Designing a minibinder for a streptococcal acyl carrier protein

The target is an acyl carrier protein from Streptococcus: MTKEDILAKMQKMIVEQLGEDDIEVTMDTNFKDDLGADSITLTEFVINVEDEFDLEILDEEVEDVRTMGQMVDYLYEKTK

The starting design is an 84-residue minibinder: SSPEDQAIVAEAKKVIDTMNEAQSYGAMEVLQAQIYEAEKFPGDPIALRKKNIAEMMINVAAKRFLASVRENRRRRERGLPPSQ

A model of the two together, with the target as the first chain:
């Protein structure tokens, strides 16, 4: 998958999770600052990503992730 | 965080580590509500301490919840009921 393909999946998933159709997601979108994600939202998103990509995300691998682009980069490396 | 705050979190961890999937999610909900309440008073050092403790606890609860979700996935793959 390309990074663009992964980003499109991330947008679809976060739109469905938050129930907001007008969310615009880019590589620079900050989960907390731009989307208002709290700890529960981020935890549920991790579960949804694990299900979509059929992988287990280790806490230490993503503990510094703040932006959608950082998550996309992580997933790109795991799925290439 | 202080040694006293870390000890509070360590004691909470003992309880959180006994929780199933639903219980750990409920703990996250309670702790998130405490974080939101503390955020109403951003200049108050008492509220800041409460927020920091709750943030450490919600991280523990989130890790427990994720572990429970992963265990229940494995149990479903084996045809077993969710763990208690």

Binder helix 2 lays Tyr25, Met28, Glu29, Gln32 and Tyr36 along the target surface formed by Asp38, Ser39, Ile40, Thr43 and Glu44. On binder helix 3, Ile58 meets target Ser39, Phe65 and Leu66 cover target Thr43 and Ile47, and Lys63, Arg70 and Arg73 face acidic target residues.

All structures and binding changes here are computed, not measured in a laboratory. Each step makes substitutions in the running best, initially the starting design, and is compared with it.

1. What happens when the binder changes Lys63 to Ser and Leu66 to Phe?

Prediction: The pair is strongly disfavored by the calculation, and no reliable pose emerges. Serine may be too short to reach target Asp59 as lysine does, while a rigid ring may fit poorly against target Thr43 and Ile47.

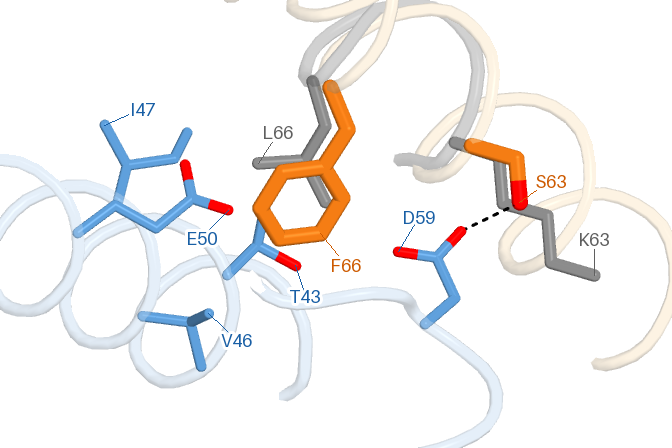
Leu66 to Phe and Lys63 to Ser near target Thr43, Ile47 and Asp59, with old side chains gray, new ones orange and target residues blue. Here and below, any dashes link polar atoms that lie close in one sampled model; the description keeps to bonds found in a majority of the models.

2. How do Tyr36 to Gln and Phe65 to Glu fare?

Prediction: They are predicted to be very damaging, leaving the binder's placement uncertain. Tyr36 packs against and hydrogen-bonds to target Asp38, while Phe65 covers target Thr43 and Ile47. Both rings go, and burying glutamate against isoleucine is probably costly.

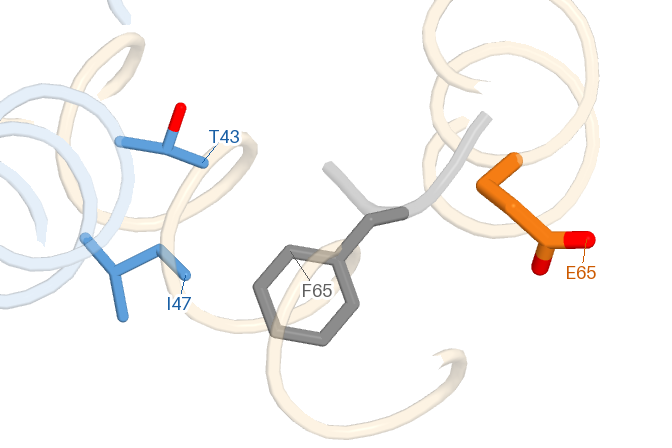
Phe65 to Glu, overlaid on the earlier pose, beside target Thr43 and Ile47.

3. What follows from Glu29 to Trp and Arg70 to His?

Prediction: They are expected to enhance affinity greatly, and this becomes the running best. Trp29 still packs on target Ile40, plausibly offering more nonpolar surface and less repulsion from an acidic protein. His70 trades arginine's salt bridge to target Glu50 for a hydrogen bond and packing, keeps touching target Glu56, and loses the bond to target Ile57's backbone. Binder Leu66 swaps target Thr43 for Asp59, and binder Tyr25 leaves target Ile40. Neither substitution can be credited alone.

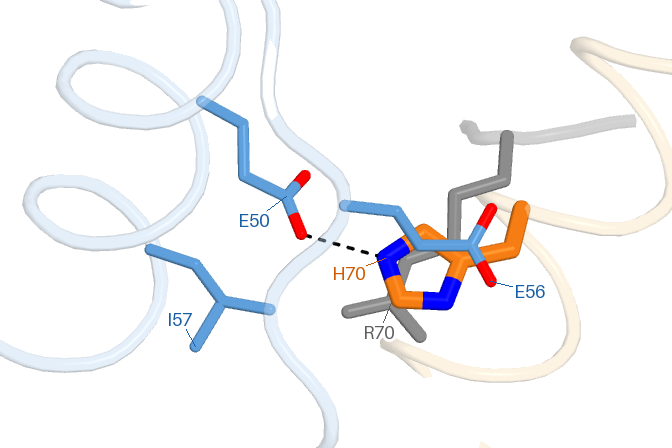
Arg70 to His beside target Glu50, Glu56 and Ile57.

4. With Trp29 and His70 carried forward, what do Gln32 to Glu and Phe65 to His do?

Prediction: The calculation strongly disfavors them and finds no dependable arrangement. Gln32 packs on target Asp38 and Ile40 and hydrogen-bonds to target Ser39's backbone. Glutamate may be repelled by Asp38, and histidine is a more polar cover for target Ile47.

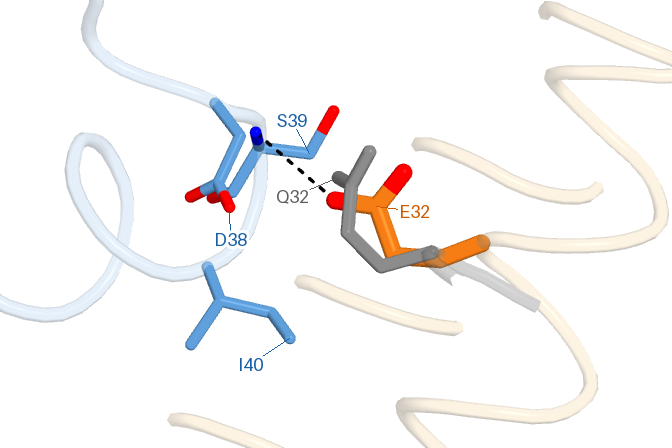
Gln32 to Glu beside target Asp38, Ser39 and Ile40.

5. What is the effect of Gln32 to Tyr and Ile58 to Trp?

Prediction: A large loss of affinity is expected, with no settled pose. Both original residues contact target Ser39, so bulky rings may crowd that spot, and the glutamine amide that bonds to its backbone is gone.

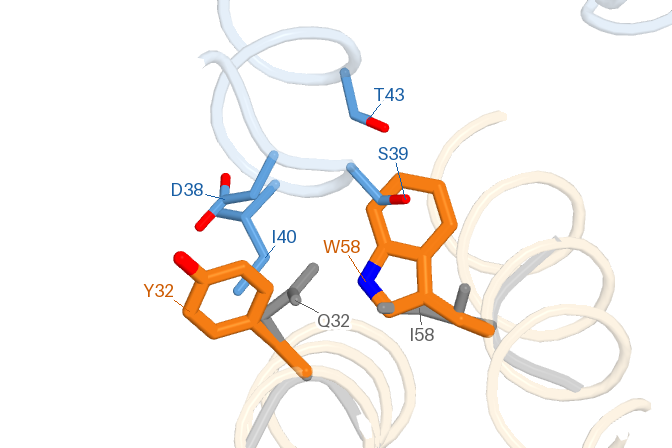
Gln32 to Tyr and Ile58 to Trp, overlaid on the earlier pose, near target Asp38, Ser39 and Ile40.

6. How does the binder respond to Met19 to Phe and Val69 to Arg?

Prediction: The combination is predicted to be very harmful. Loop position 19 makes no lasting target contact either way. Where Val69 on helix 3 only grazes target Ile47, arginine packs against it and forms salt bridges to target Glu50 and Asp51. However, binder Arg73 gives up target Glu50 and gains Asp54 and the Leu55 backbone, while binder Tyr36 and Leu66 lose packing. The arginines may compete, though the contacts do not settle the cause.

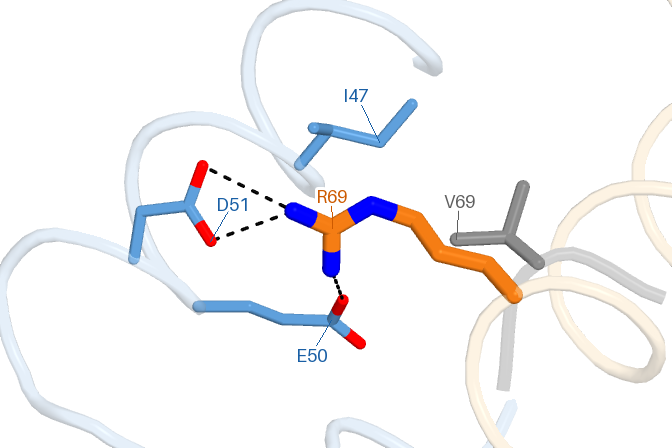
Val69 to Arg beside target Ile47, Glu50 and Asp51.

7. What comes of Gln32 to Tyr and Arg74 to Pro?

Prediction: They are expected to reduce affinity sharply, and the pose is unresolved. Tyrosine again replaces the amide at target Ser39. Proline removes Arg74's salt bridge to target Glu56 and may distort binder helix 3.

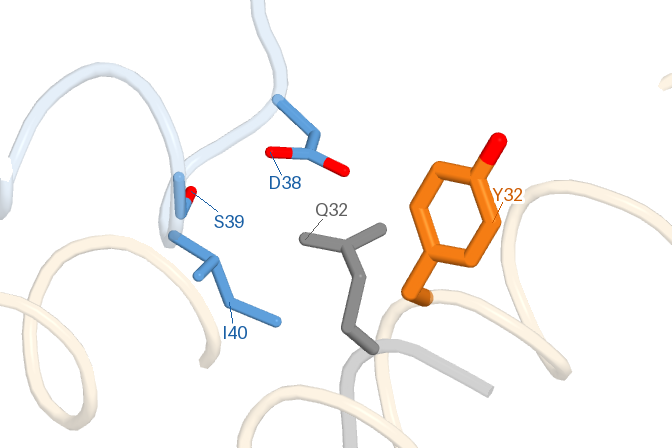
Gln32 to Tyr beside target Asp38, Ser39 and Ile40.

8. Where do Tyr36 to Glu and Arg73 to Glu lead?

Prediction: This step is predicted to be severely damaging, yielding no trustworthy complex. Tyr36's hydrogen bond to target Asp38 and Arg73's salt bridges to target Glu50 and Asp51 probably give way to repulsion between like charges.

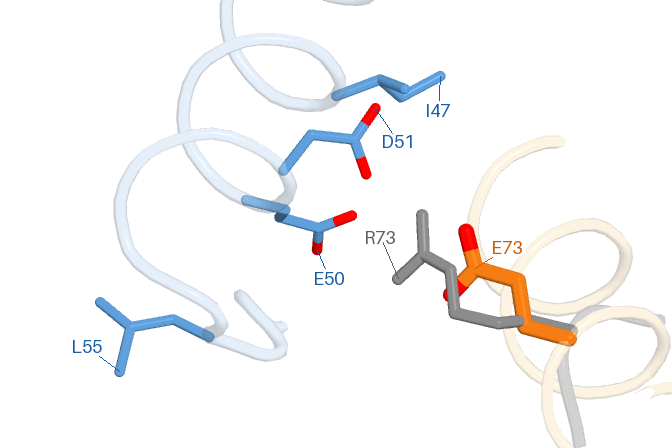
Arg73 to Glu, overlaid on the earlier pose, near target Glu50 and Asp51.

9. How do Lys63 to Arg and Leu66 to Val compare?

Prediction: They are predicted to be tolerated, with little change, and are not carried forward. Arg63 keeps the packing on target Asp59, and the salt bridge moves there from target Glu60. Unlike leucine, which packs on target Ile47 and Asp59, Val66 only brushes target Thr43 and Ile47. Binder Tyr25 gains packing on target Glu44, so gains and losses may cancel.

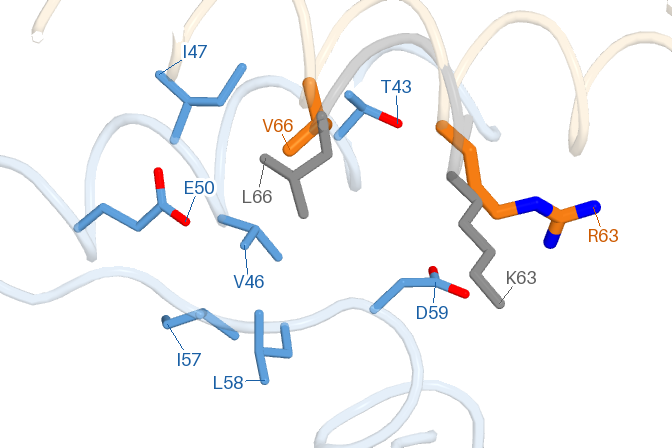
Leu66 to Val and Lys63 to Arg near target Thr43, Ile47 and Asp59.

10. What results from Met28 to Ile and Gln32 to Arg?

Prediction: The calculation ranks them far below the running best. Ile28 keeps target Ile40 but loses Thr43. Arg32 gains a salt bridge to target Asp38 but lacks the bond to Ser39's backbone, and binder Tyr36 loses hold of Asp38. The new charge pairing apparently cannot offset these losses.

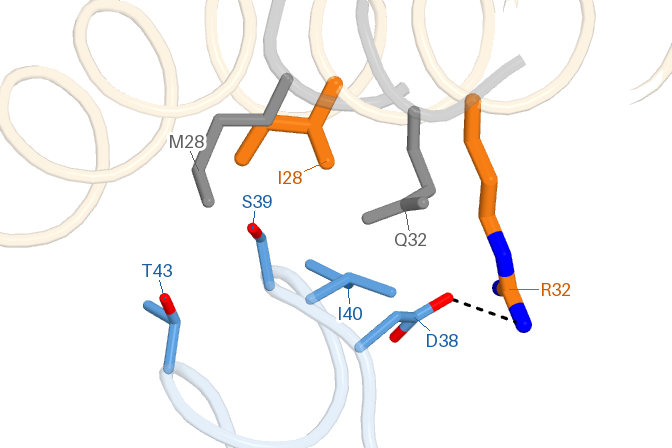
Gln32 to Arg and Met28 to Ile near target Asp38, Ser39, Ile40 and Thr43.

11. What happens with Lys63 to Leu and Arg73 to Tyr?

Prediction: They are predicted to be highly harmful, and no clear binding mode appears. Neutral side chains cannot keep Lys63's salt bridge to target Glu60 or Arg73's to target Glu50 and Asp51, which likely weakens attraction to this acidic surface.

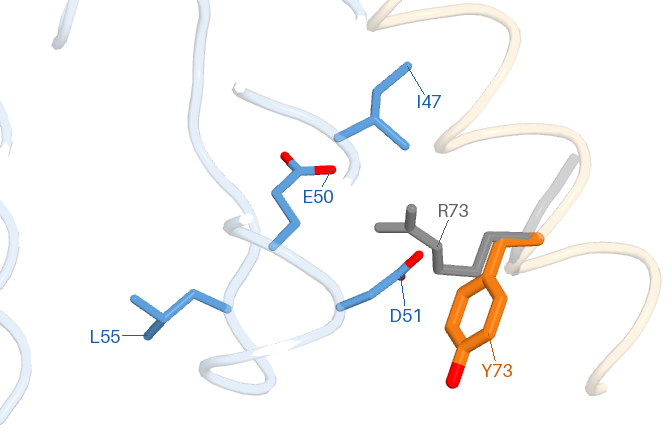
Arg73 to Tyr, overlaid on the earlier pose, near target Glu50 and Asp51.

12. How do Tyr25 to Ile and Arg73 to Gln fare?

Prediction: Affinity is expected to fall steeply, with the placement in doubt. Isoleucine lacks the hydroxyl that bonds to target Glu44. Glutamine is polar but uncharged, so probably a poor stand-in for arginine at target Glu50 and Asp51.

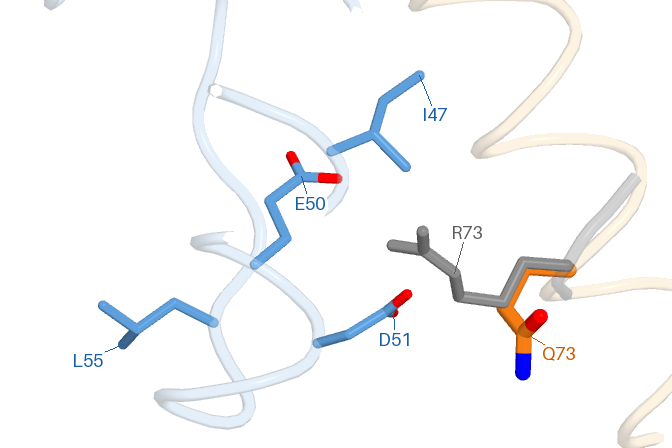
Arg73 to Gln, overlaid on the earlier pose, near target Glu50 and Asp51.

13. What do Lys63 to Met and Leu66 to Pro do?

Prediction: Heavily disfavored by the calculation, the variant finds no convincing pose. Methionine has roughly lysine's reach but no charge for target Glu60. Proline may kink helix 3 just where Leu66 meets target Ile47 and Asp59.

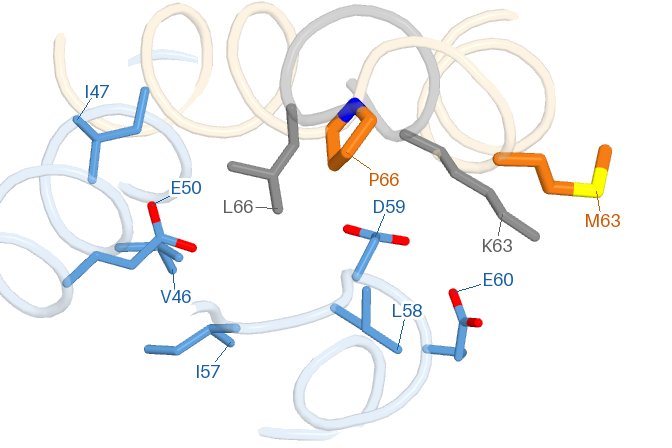
Leu66 to Pro and Lys63 to Met, overlaid on the earlier pose, near target Ile47, Asp59 and Glu60.

14. What follows from Phe65 to Tyr and His70 to Gly?

Prediction: The pair is predicted to be very damaging, and the complex is poorly defined. Glycine removes the side chain touching target Glu50 and Glu56 and may loosen the helix. Tyrosine's hydroxyl may fit badly near target Thr43 and Ile47.

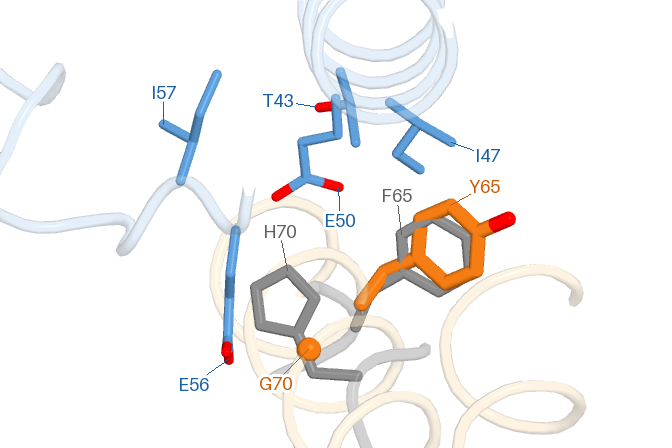
Phe65 to Tyr and His70 to Gly near target Thr43, Ile47, Glu50 and Glu56.

15. What is the effect of Ala22 to Asp and Leu66 to Met?

Prediction: They are predicted to be advantageous, giving a new running best. Position 22 on helix 2 has no persistent target contact before or after. Met66 keeps target Ile47, leaves Asp59 and regains Thr43. Its flexible, nonpolar chain may suit this patch, although an indirect contribution from Asp22 cannot be excluded.

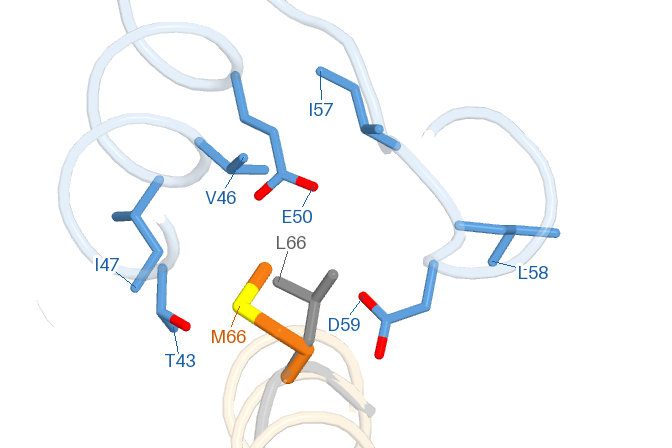
Leu66 to Met near target Thr43, Ile47 and Asp59.

16. With Asp22 and Met66 also carried forward, what comes of Ile58 to Lys and Phe65 to Leu?

Prediction: A major drop in affinity is expected, and no pose is credible. Lysine puts a charge where isoleucine packs on target Ser39. Leucine remains nonpolar but may cover target Thr43 and Ile47 less fully than a ring.

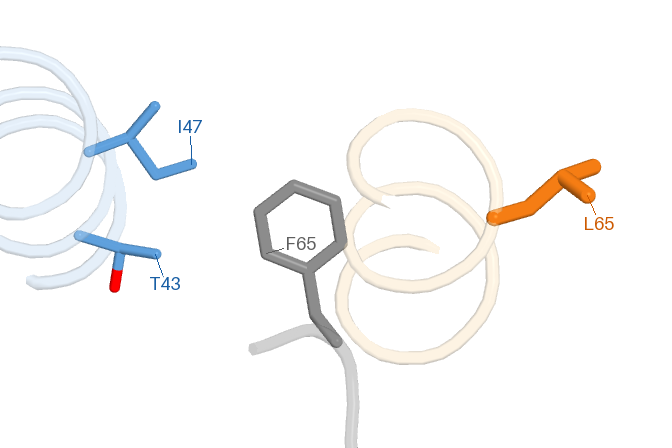
Phe65 to Leu, overlaid on the earlier pose, beside target Thr43 and Ile47.

17. How does the binder respond to Tyr25 to Pro and Phe65 to Tyr?

Prediction: The calculation strongly disfavors this pair and cannot place the binder with assurance. Proline forfeits Tyr25's packing and hydrogen bond with target Glu44 and may disturb helix 2. Tyrosine again brings a hydroxyl toward target Thr43 and Ile47.

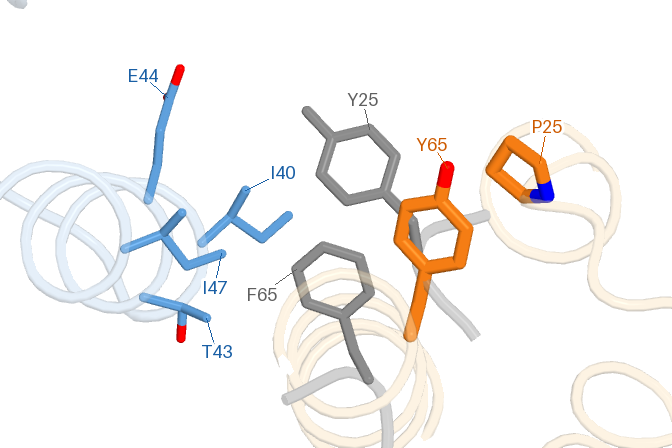
Phe65 to Tyr and Tyr25 to Pro near target Thr43, Glu44 and Ile47.

The best design overall comes from step 15 and carries Asp22, Trp29, Met66 and His70. It has a confidently modelled interface and is predicted to bind far better than the start.

Its sequence is: SSPEDQAIVAEAKKVIDTMNEDQSYGAMWVLQAQIYEAEKFPGDPIALRKKNIAEMMINVAAKRFMASVHENRRRRERGLPPSQ

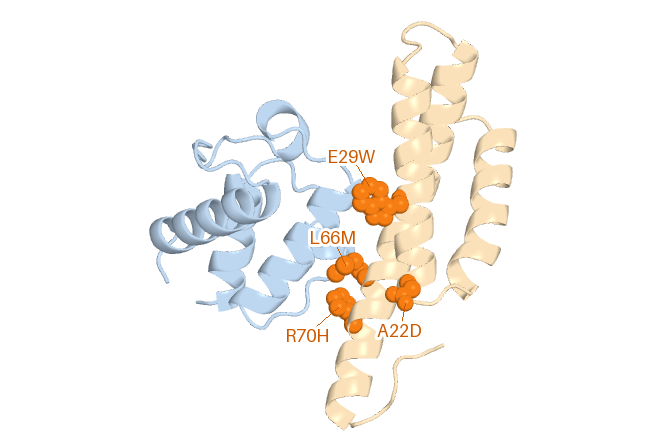
The final complex, with the target pale blue, the binder pale orange and side chains that differ from the start as orange spheres.

What does this target want? Since substitutions come in pairs, each preference is an inference. The predictions favor nonpolar cover for target Ile40, Thr43 and Ile47, supplied by binder Met28, Trp29, Phe65 and Met66, with Ile58 against target Ser39. Around that core they favor hydrogen bonds from binder Tyr25 to target Glu44, Gln32 to the Ser39 backbone, Tyr36 to Asp38 and His70 to Glu50. They also favor positive side chains at binder positions 63, 73 and 74, facing target Asp59, Glu50 with Asp51, and Glu56, respectively.

The predictions argue against acidic residues facing the target's carboxylates, prolines in the contact helices, and added arginines that displace existing contacts. Every variant replacing binder Gln32, Phe65 or Arg73 is strongly disfavored, so the calculations support keeping them.